Client: The target is a Trp operon repressor homolog from Gammaproteobacteria.

Target sequence: MPDTQWNQLTELLHKQSNAGDLEKLLMILLAPEERDSVASRLSVLKALLAGQQSQRQLAAELGVSIATITRGSNNLKSLDAADKEFLIKQFGMSK

Starting minibinder: SSMTPEELRRRIRQLGRNIRRKRRRLAASGGEEAEFHRNNLEMLRVMREYARQSRRAARRAAAAQ

This is the structural model for those sequences.
């Protein structure tokens, strides 16, 4: 299968050996609003995995629309077991 | 760092409390709010099962020594 631009991107990100260089790369690749959007998506994902708040509480706390919270919730539900386990391993088991 | 069996036991208990709370919210809600709580409840149960499996694995690794 031919490599894609996506695979090339993920390989480049993987090559970075420290957080400082990774941050520099992301600052170059992403416009400010894109960085904000990605960081917001991470915050939404973590909050959904915590499972303690309502849609309205999450939207207000994170400064995003209820539609964004609903889409995130539905996306989590639709993931297969392996991807759910991966997310839980990354975010759901930290102290 | 990875969690010890004792830390996992406490996490399992915390998840149990969160599951009970979410069941109450689901029972008191309807429509799209209920669906949101149902989705969260399902994910909490998956997380608890993962924590249980993690604890069993940690205990097996210790026993093999």

Consultant: All structures here are modelled, so every effect on binding is a prediction rather than a measurement.

Client: The first mutant is Arg11→Met. The binder's Arg11, in helix 1, hydrogen-bonds to the backbone of target Gly92. What happens?

Consultant: Predicted binding is reduced, and the mutant has no reliable placement on the target. Methionine cannot donate that hydrogen bond, which may matter to this starting interface.

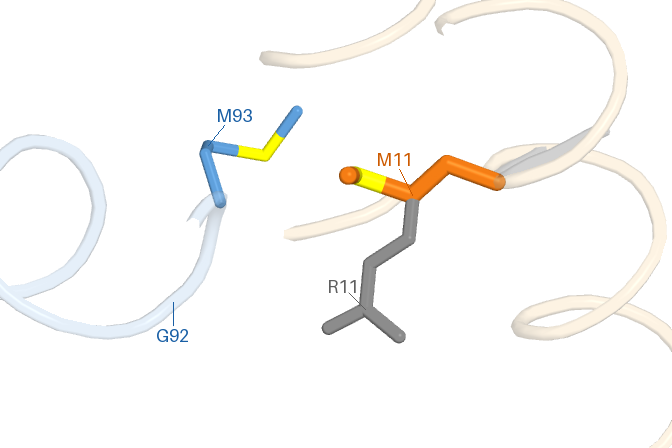
Arg11→Met overlaid on the parent pose near target Gly92 and Met93, with the old side chain gray, the new one orange and target residues blue. Here and below, any dashes link polar atoms that lie close in one sampled model; the text counts only contacts that most of the models share.

Client: What about Phe36→Gln in helix 2? The ring rests against target Leu48, Ser54, Gln55, Ile69 and Ser73.

Consultant: That is a predicted loss, with no dependable binding geometry. A flexible, polar amide is probably a poor substitute for a ring in this partly hydrophobic pocket.

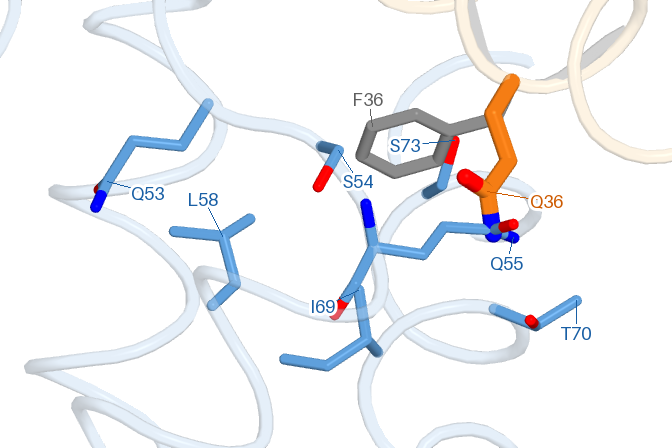
Phe36→Gln overlaid on the parent pose near target Ser54, Gln55, Ile69 and Ser73.

Client: Asn18 in helix 1 touches target Gln52. How does Asn18→Trp fare?

Consultant: It is less likely to bind, by the model, and its contacts are uncertain. The indole may be too bulky here.

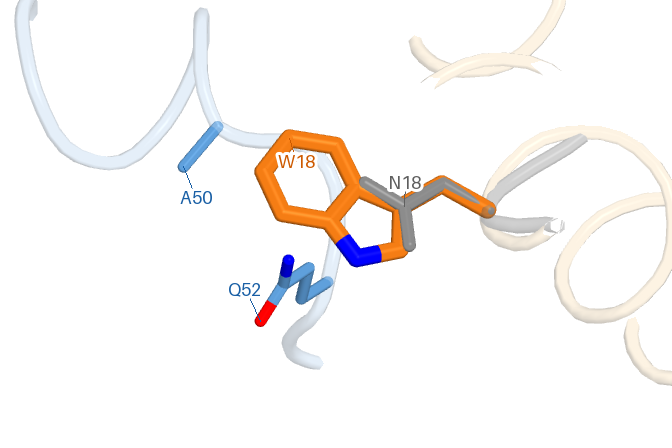
Asn18→Trp overlaid on the parent pose beside target Ala50 and Gln52.

Client: And Asn18→Asp, at that same contact with target Gln52?

Consultant: It is inferior by the score, again without a settled pose. Aspartate is about the size of asparagine, so I suspect the added charge or the missing hydrogen-bond donor. The start remains the parent sequence.

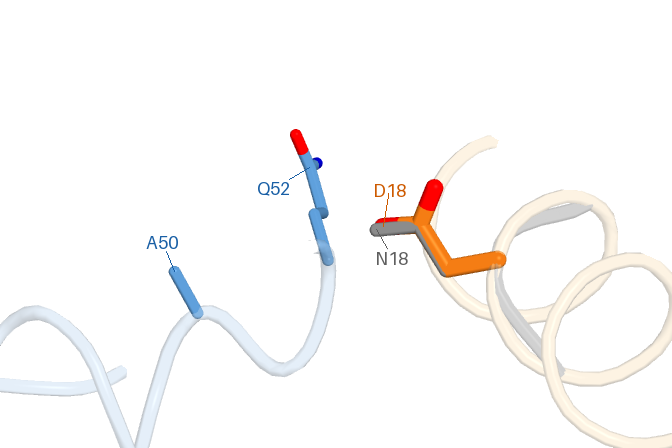
Asn18→Asp overlaid on the parent pose beside target Ala50 and Gln52.

Client: Val46 in helix 2 leans on target Ile88. What does Val46→Phe do?

Consultant: It brings a large predicted gain and becomes the parent sequence. The ring reaches target Ala81, Lys84 and Glu85 as well as Ile88, plausibly covering nonpolar surface along that helix, including the carbon stems of the charged residues. Elsewhere, binder Asn39 adds a hydrogen bond to target Asn74, and binder Met43 meets target Leu76.

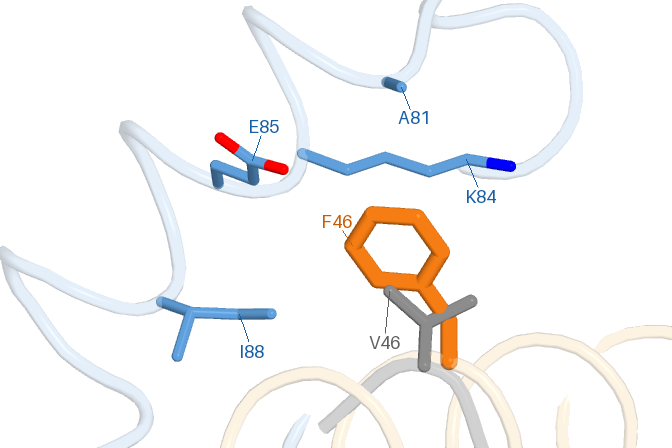
Val46→Phe with target Ala81, Lys84, Glu85 and Ile88.

Client: Next is Phe36→Lys/Asn39→Leu/Glu42→Met, all in helix 2. Phe36 occupies its pocket, Asn39 hydrogen-bonds to target Ser73 and Asn74 and touches Lys77, and Glu42 only grazes that lysine.

Consultant: The modelled interface deteriorates sharply, leaving no trustworthy pose. A charge in the pocket and the removal of a hydrogen-bonding amide could both hurt, but the swaps cannot be judged separately.

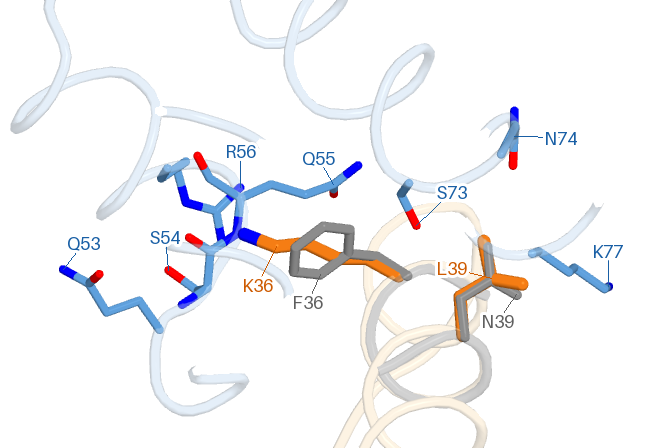
Phe36→Lys/Asn39→Leu overlaid on the parent pose near target Gln55, Ser73, Asn74 and Lys77.

Client: How about Met43→Ile? This helix 2 methionine sits among target Leu49, Leu76, Lys84 and Ile88.

Consultant: Predicted binding is greatly reduced, and the placement becomes uncertain. Hydrophobicity alone seems insufficient: isoleucine branches near the backbone and probably lacks methionine's flexible reach.

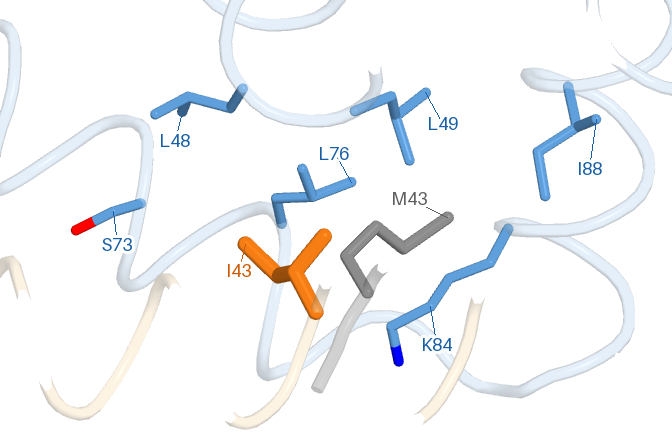
Met43→Ile with target Leu49, Leu76, Lys84 and Ile88.

Client: What does Arg11→Met do in the present parent sequence, where the arginine still bonds to the backbone of target Gly92?

Consultant: Predicted binding is essentially unchanged, so the swap is not kept. Met11 lies against target Met93. With binder Phe46 in place, the interface may depend less on the arginine's hydrogen bond.

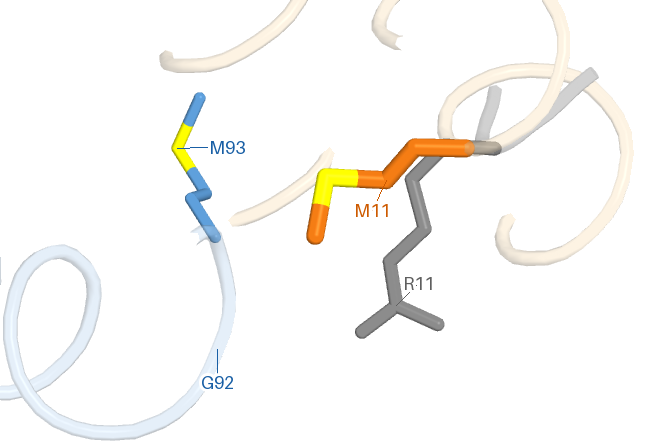
Arg11→Met with target Gly92 and Met93.

Client: And Phe46→Glu, replacing the ring that covers target Ala81, Lys84, Glu85 and Ile88?

Consultant: This mutant is far less likely to bind, by the model, and its contacts cannot be assigned. It presumably gives up nonpolar coverage while bringing a negative charge near target Glu85.

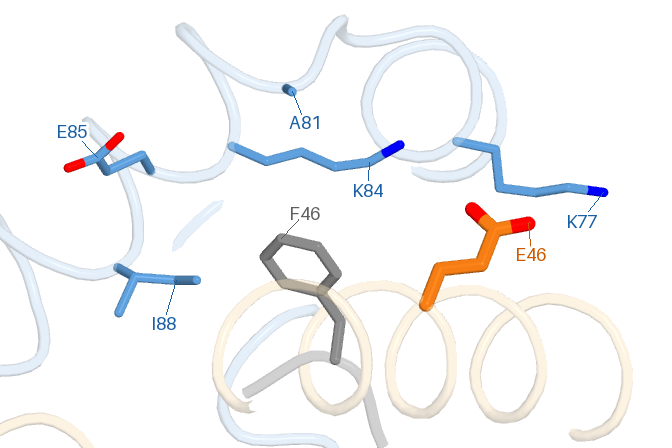
Phe46→Glu with target Ala81, Lys84, Glu85 and Ile88.

Client: Leu44 in helix 2 just brushes target Leu49, Ala50 and Gly51. What follows from Leu44→Ile?

Consultant: A large predicted loss follows, with no clear docking arrangement. Such light contacts do not explain it, though branching near the backbone might crowd the target or strain the binder's helix.

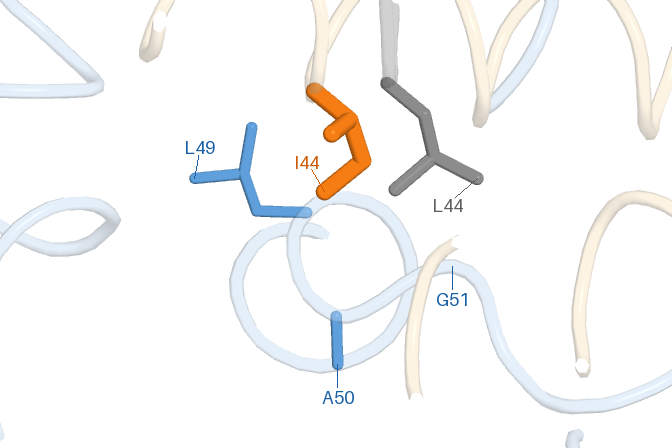
Leu44→Ile overlaid on the parent pose near target Leu49, Ala50 and Gly51.

Client: Consider Arg11→Met/Lys22→Ser/Tyr50→Trp. In helix 1, Arg11 and Lys22 bond to the backbones of target Gly92 and Gly51, respectively. In helix 2, Tyr50 contacts target Glu85, Ile88, Lys89 and Met93.

Consultant: The modelled interface improves, and all three swaps enter the parent sequence. Trp50 lies on target Glu85, Ile88 and Lys89, Met11 skims target Ile88, and Ser22 has no lasting contact. Binder Asn18, Arg25 and Asn40 gain hydrogen bonds to the backbones of target Ala50, Gln52 and Gly51, respectively. The binder may sit better against that loop, but no single swap can take the credit.

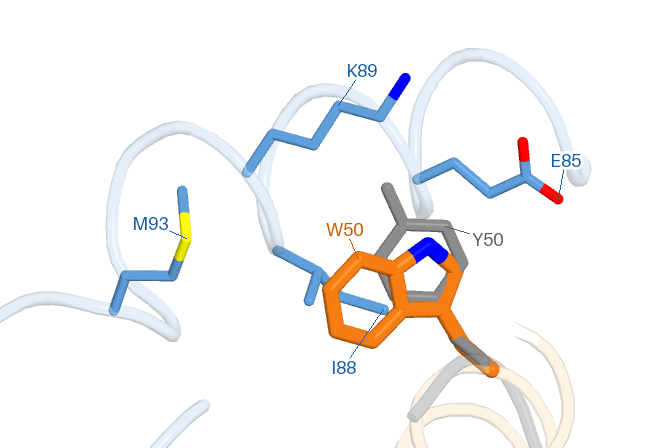
Tyr50→Trp with target Glu85, Ile88, Lys89 and Met93.

Client: What of Met3→Ile/Asn39→Thr/Met43→Trp? Met3, in a binder loop, has no regular partner. Asn39 bonds to target Ser73 and Asn74 beside Lys77, and Met43 contacts target Leu49, Leu76, Lys84 and Ile88.

Consultant: It is far inferior by the score. Ile3 remains unengaged, and Thr39 touches target Lys77 but loses the hydrogen bonds. Trp43 keeps methionine's partners and bonds to the backbone of target Leu49, while binder Met47 loses contact with that leucine. The missing bonds, the extra bulk or both could be responsible.

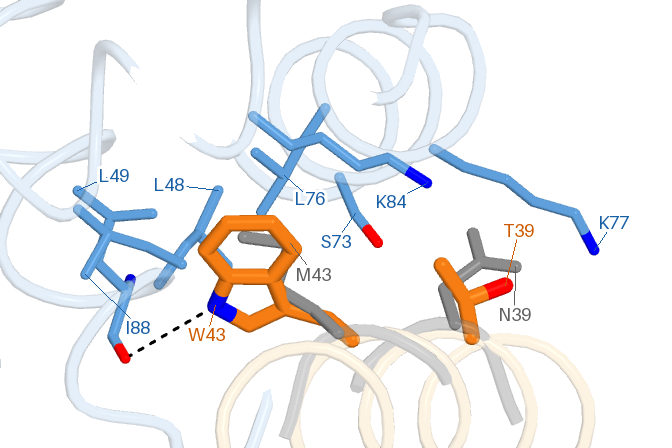
Asn39→Thr/Met43→Trp with target Leu49, Ser73, Leu76, Lys77 and Ile88.

Client: And Asn39→Phe alone, replacing the amide that bonds to target Ser73 and Asn74?

Consultant: Predicted binding falls steeply, and no convincing pose emerges. A phenyl ring cannot supply those bonds, which fits with the leucine and threonine mutants in suggesting that this site prefers the amide.

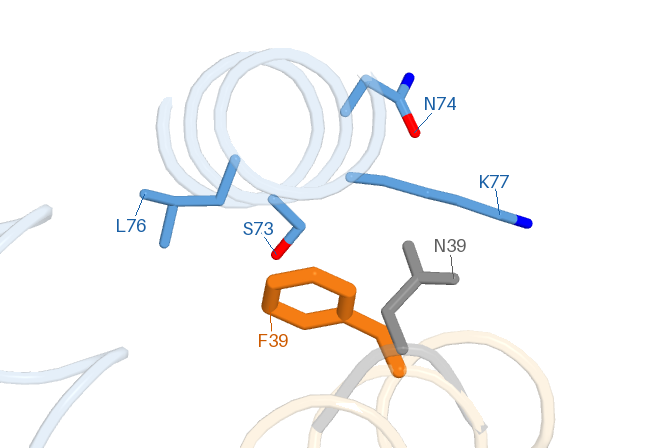
Asn39→Phe with target Ser73, Asn74, Leu76 and Lys77.

Client: How does Leu44→Ala compare? The leucine still only skirts target Leu49, Ala50 and Gly51.

Consultant: It is far superior by the score and becomes the parent sequence. Ala44 makes no persistent contact itself. Binder Arg21 now meets target Gln52, while binder Asn40 loses its bond to target Gly51. Direct contacts explain little, but a small, helix-friendly residue may allow a fit that leucine and isoleucine hinder.

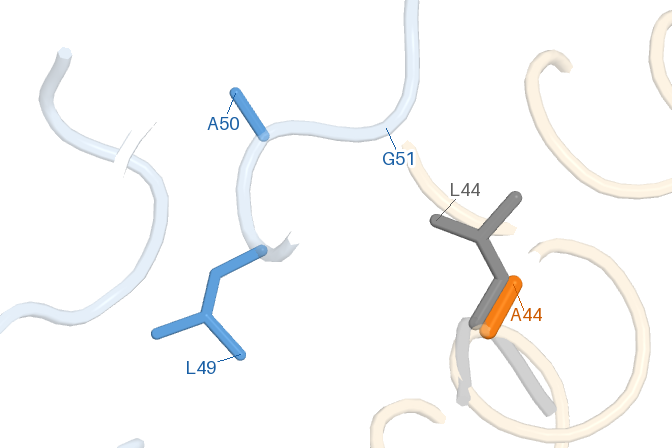
Leu44→Ala with target Leu49, Ala50 and Gly51.

Client: Take Phe36→Trp/Ala44→Ser/Trp50→Tyr. Phe36 contacts target Leu48, Ser54, Gln55, Leu58, Ile69 and Ser73, Ala44 has no stable partner, and Trp50 covers target Glu85, Ile88 and Lys89.

Consultant: The result is a large predicted loss. Trp36 retains the pocket contacts and bonds to the backbone of target Gln53, Ser44 stays unengaged, and Tyr50 adds target Met93. Binder Met3 also reaches Met93, and binder Glu7 forms a salt bridge with target Lys95. However, binder Gln14 and Leu15 leave Met93, and binder Glu32 loses its hydrogen bond to target Thr70. This suggests a less favorable seating, with no one swap isolated as the cause.

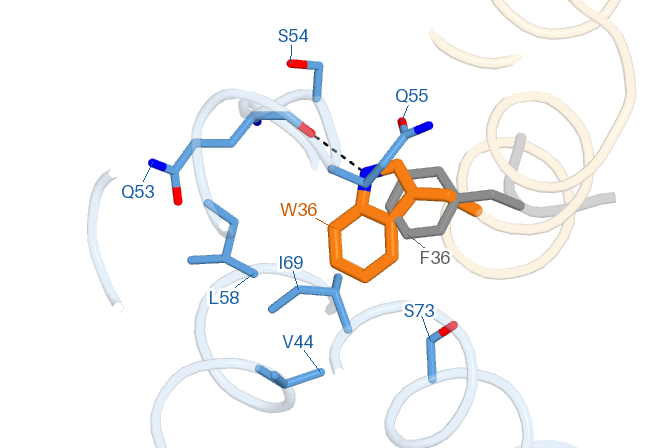
Phe36→Trp with target Gln53, Ser54, Gln55, Leu58, Ile69 and Ser73.

Client: Arg21 in helix 1 rests on target Gln52. What does Arg21→Gln do?

Consultant: Predicted binding stays about the same, and the parent sequence keeps arginine. Gln21 only brushes target Gly51 and Gln52, so the arginine's contact probably contributes little.

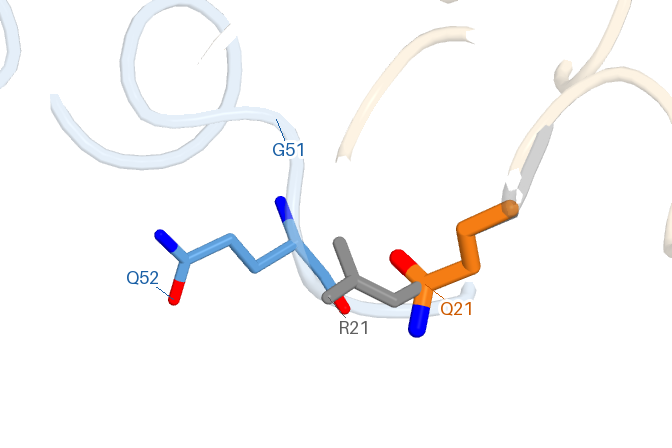
Arg21→Gln with target Gly51 and Gln52.

Client: Which design is best overall?

Consultant: It is Arg11→Met/Lys22→Ser/Leu44→Ala/Val46→Phe/Tyr50→Trp, with a confidently modelled interface and much better predicted binding than the start.

Final sequence: SSMTPEELRRMIRQLGRNIRRSRRRLAASGGEEAEFHRNNLEMARFMREWARQSRRAARRAAAAQ

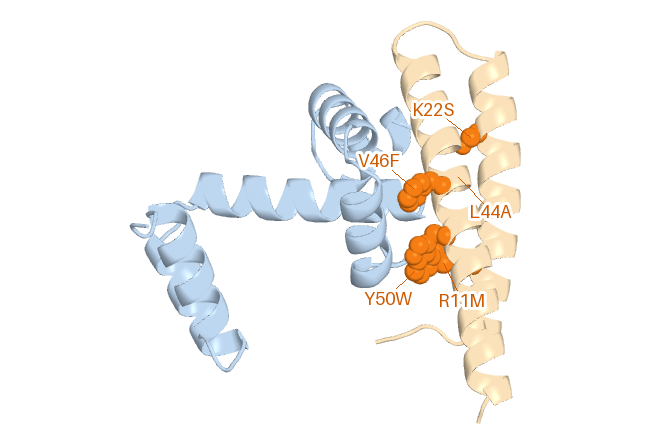
The whole final complex, with the target pale blue, the binder pale orange and side chains that differ from the start as orange spheres.

Client: So what does this target want from a binder?

Consultant: The predictions favor a largely hydrophobic face on helix 2. Phe36 fills the pocket around target Leu48, Leu58 and Ile69, flexible Met43 reaches target Leu49 and Leu76, and Phe46 covers the target helix from Ala81 to Ile88. Met47 and Trp50 extend that face, though neither is tested alone. Position 44 does best with a small alanine.

They also favor neutral amides at binder positions 39 and 18, with Asn39 bonding to target Ser73 and Asn74, and Asn18 to the backbone of target Ala50. Binder Arg25, Glu32 and Glu35 add polar links to target Gln52, Thr70 and Lys77, of untested value. Positions 11 and 21 appear more tolerant in designs carrying Phe46.

On the binder, the predictions argue against polar or charged replacements for the rings at 36 and 46, isoleucine at 43 or 44, tryptophan or aspartate at 18, and giving up the amide at 39.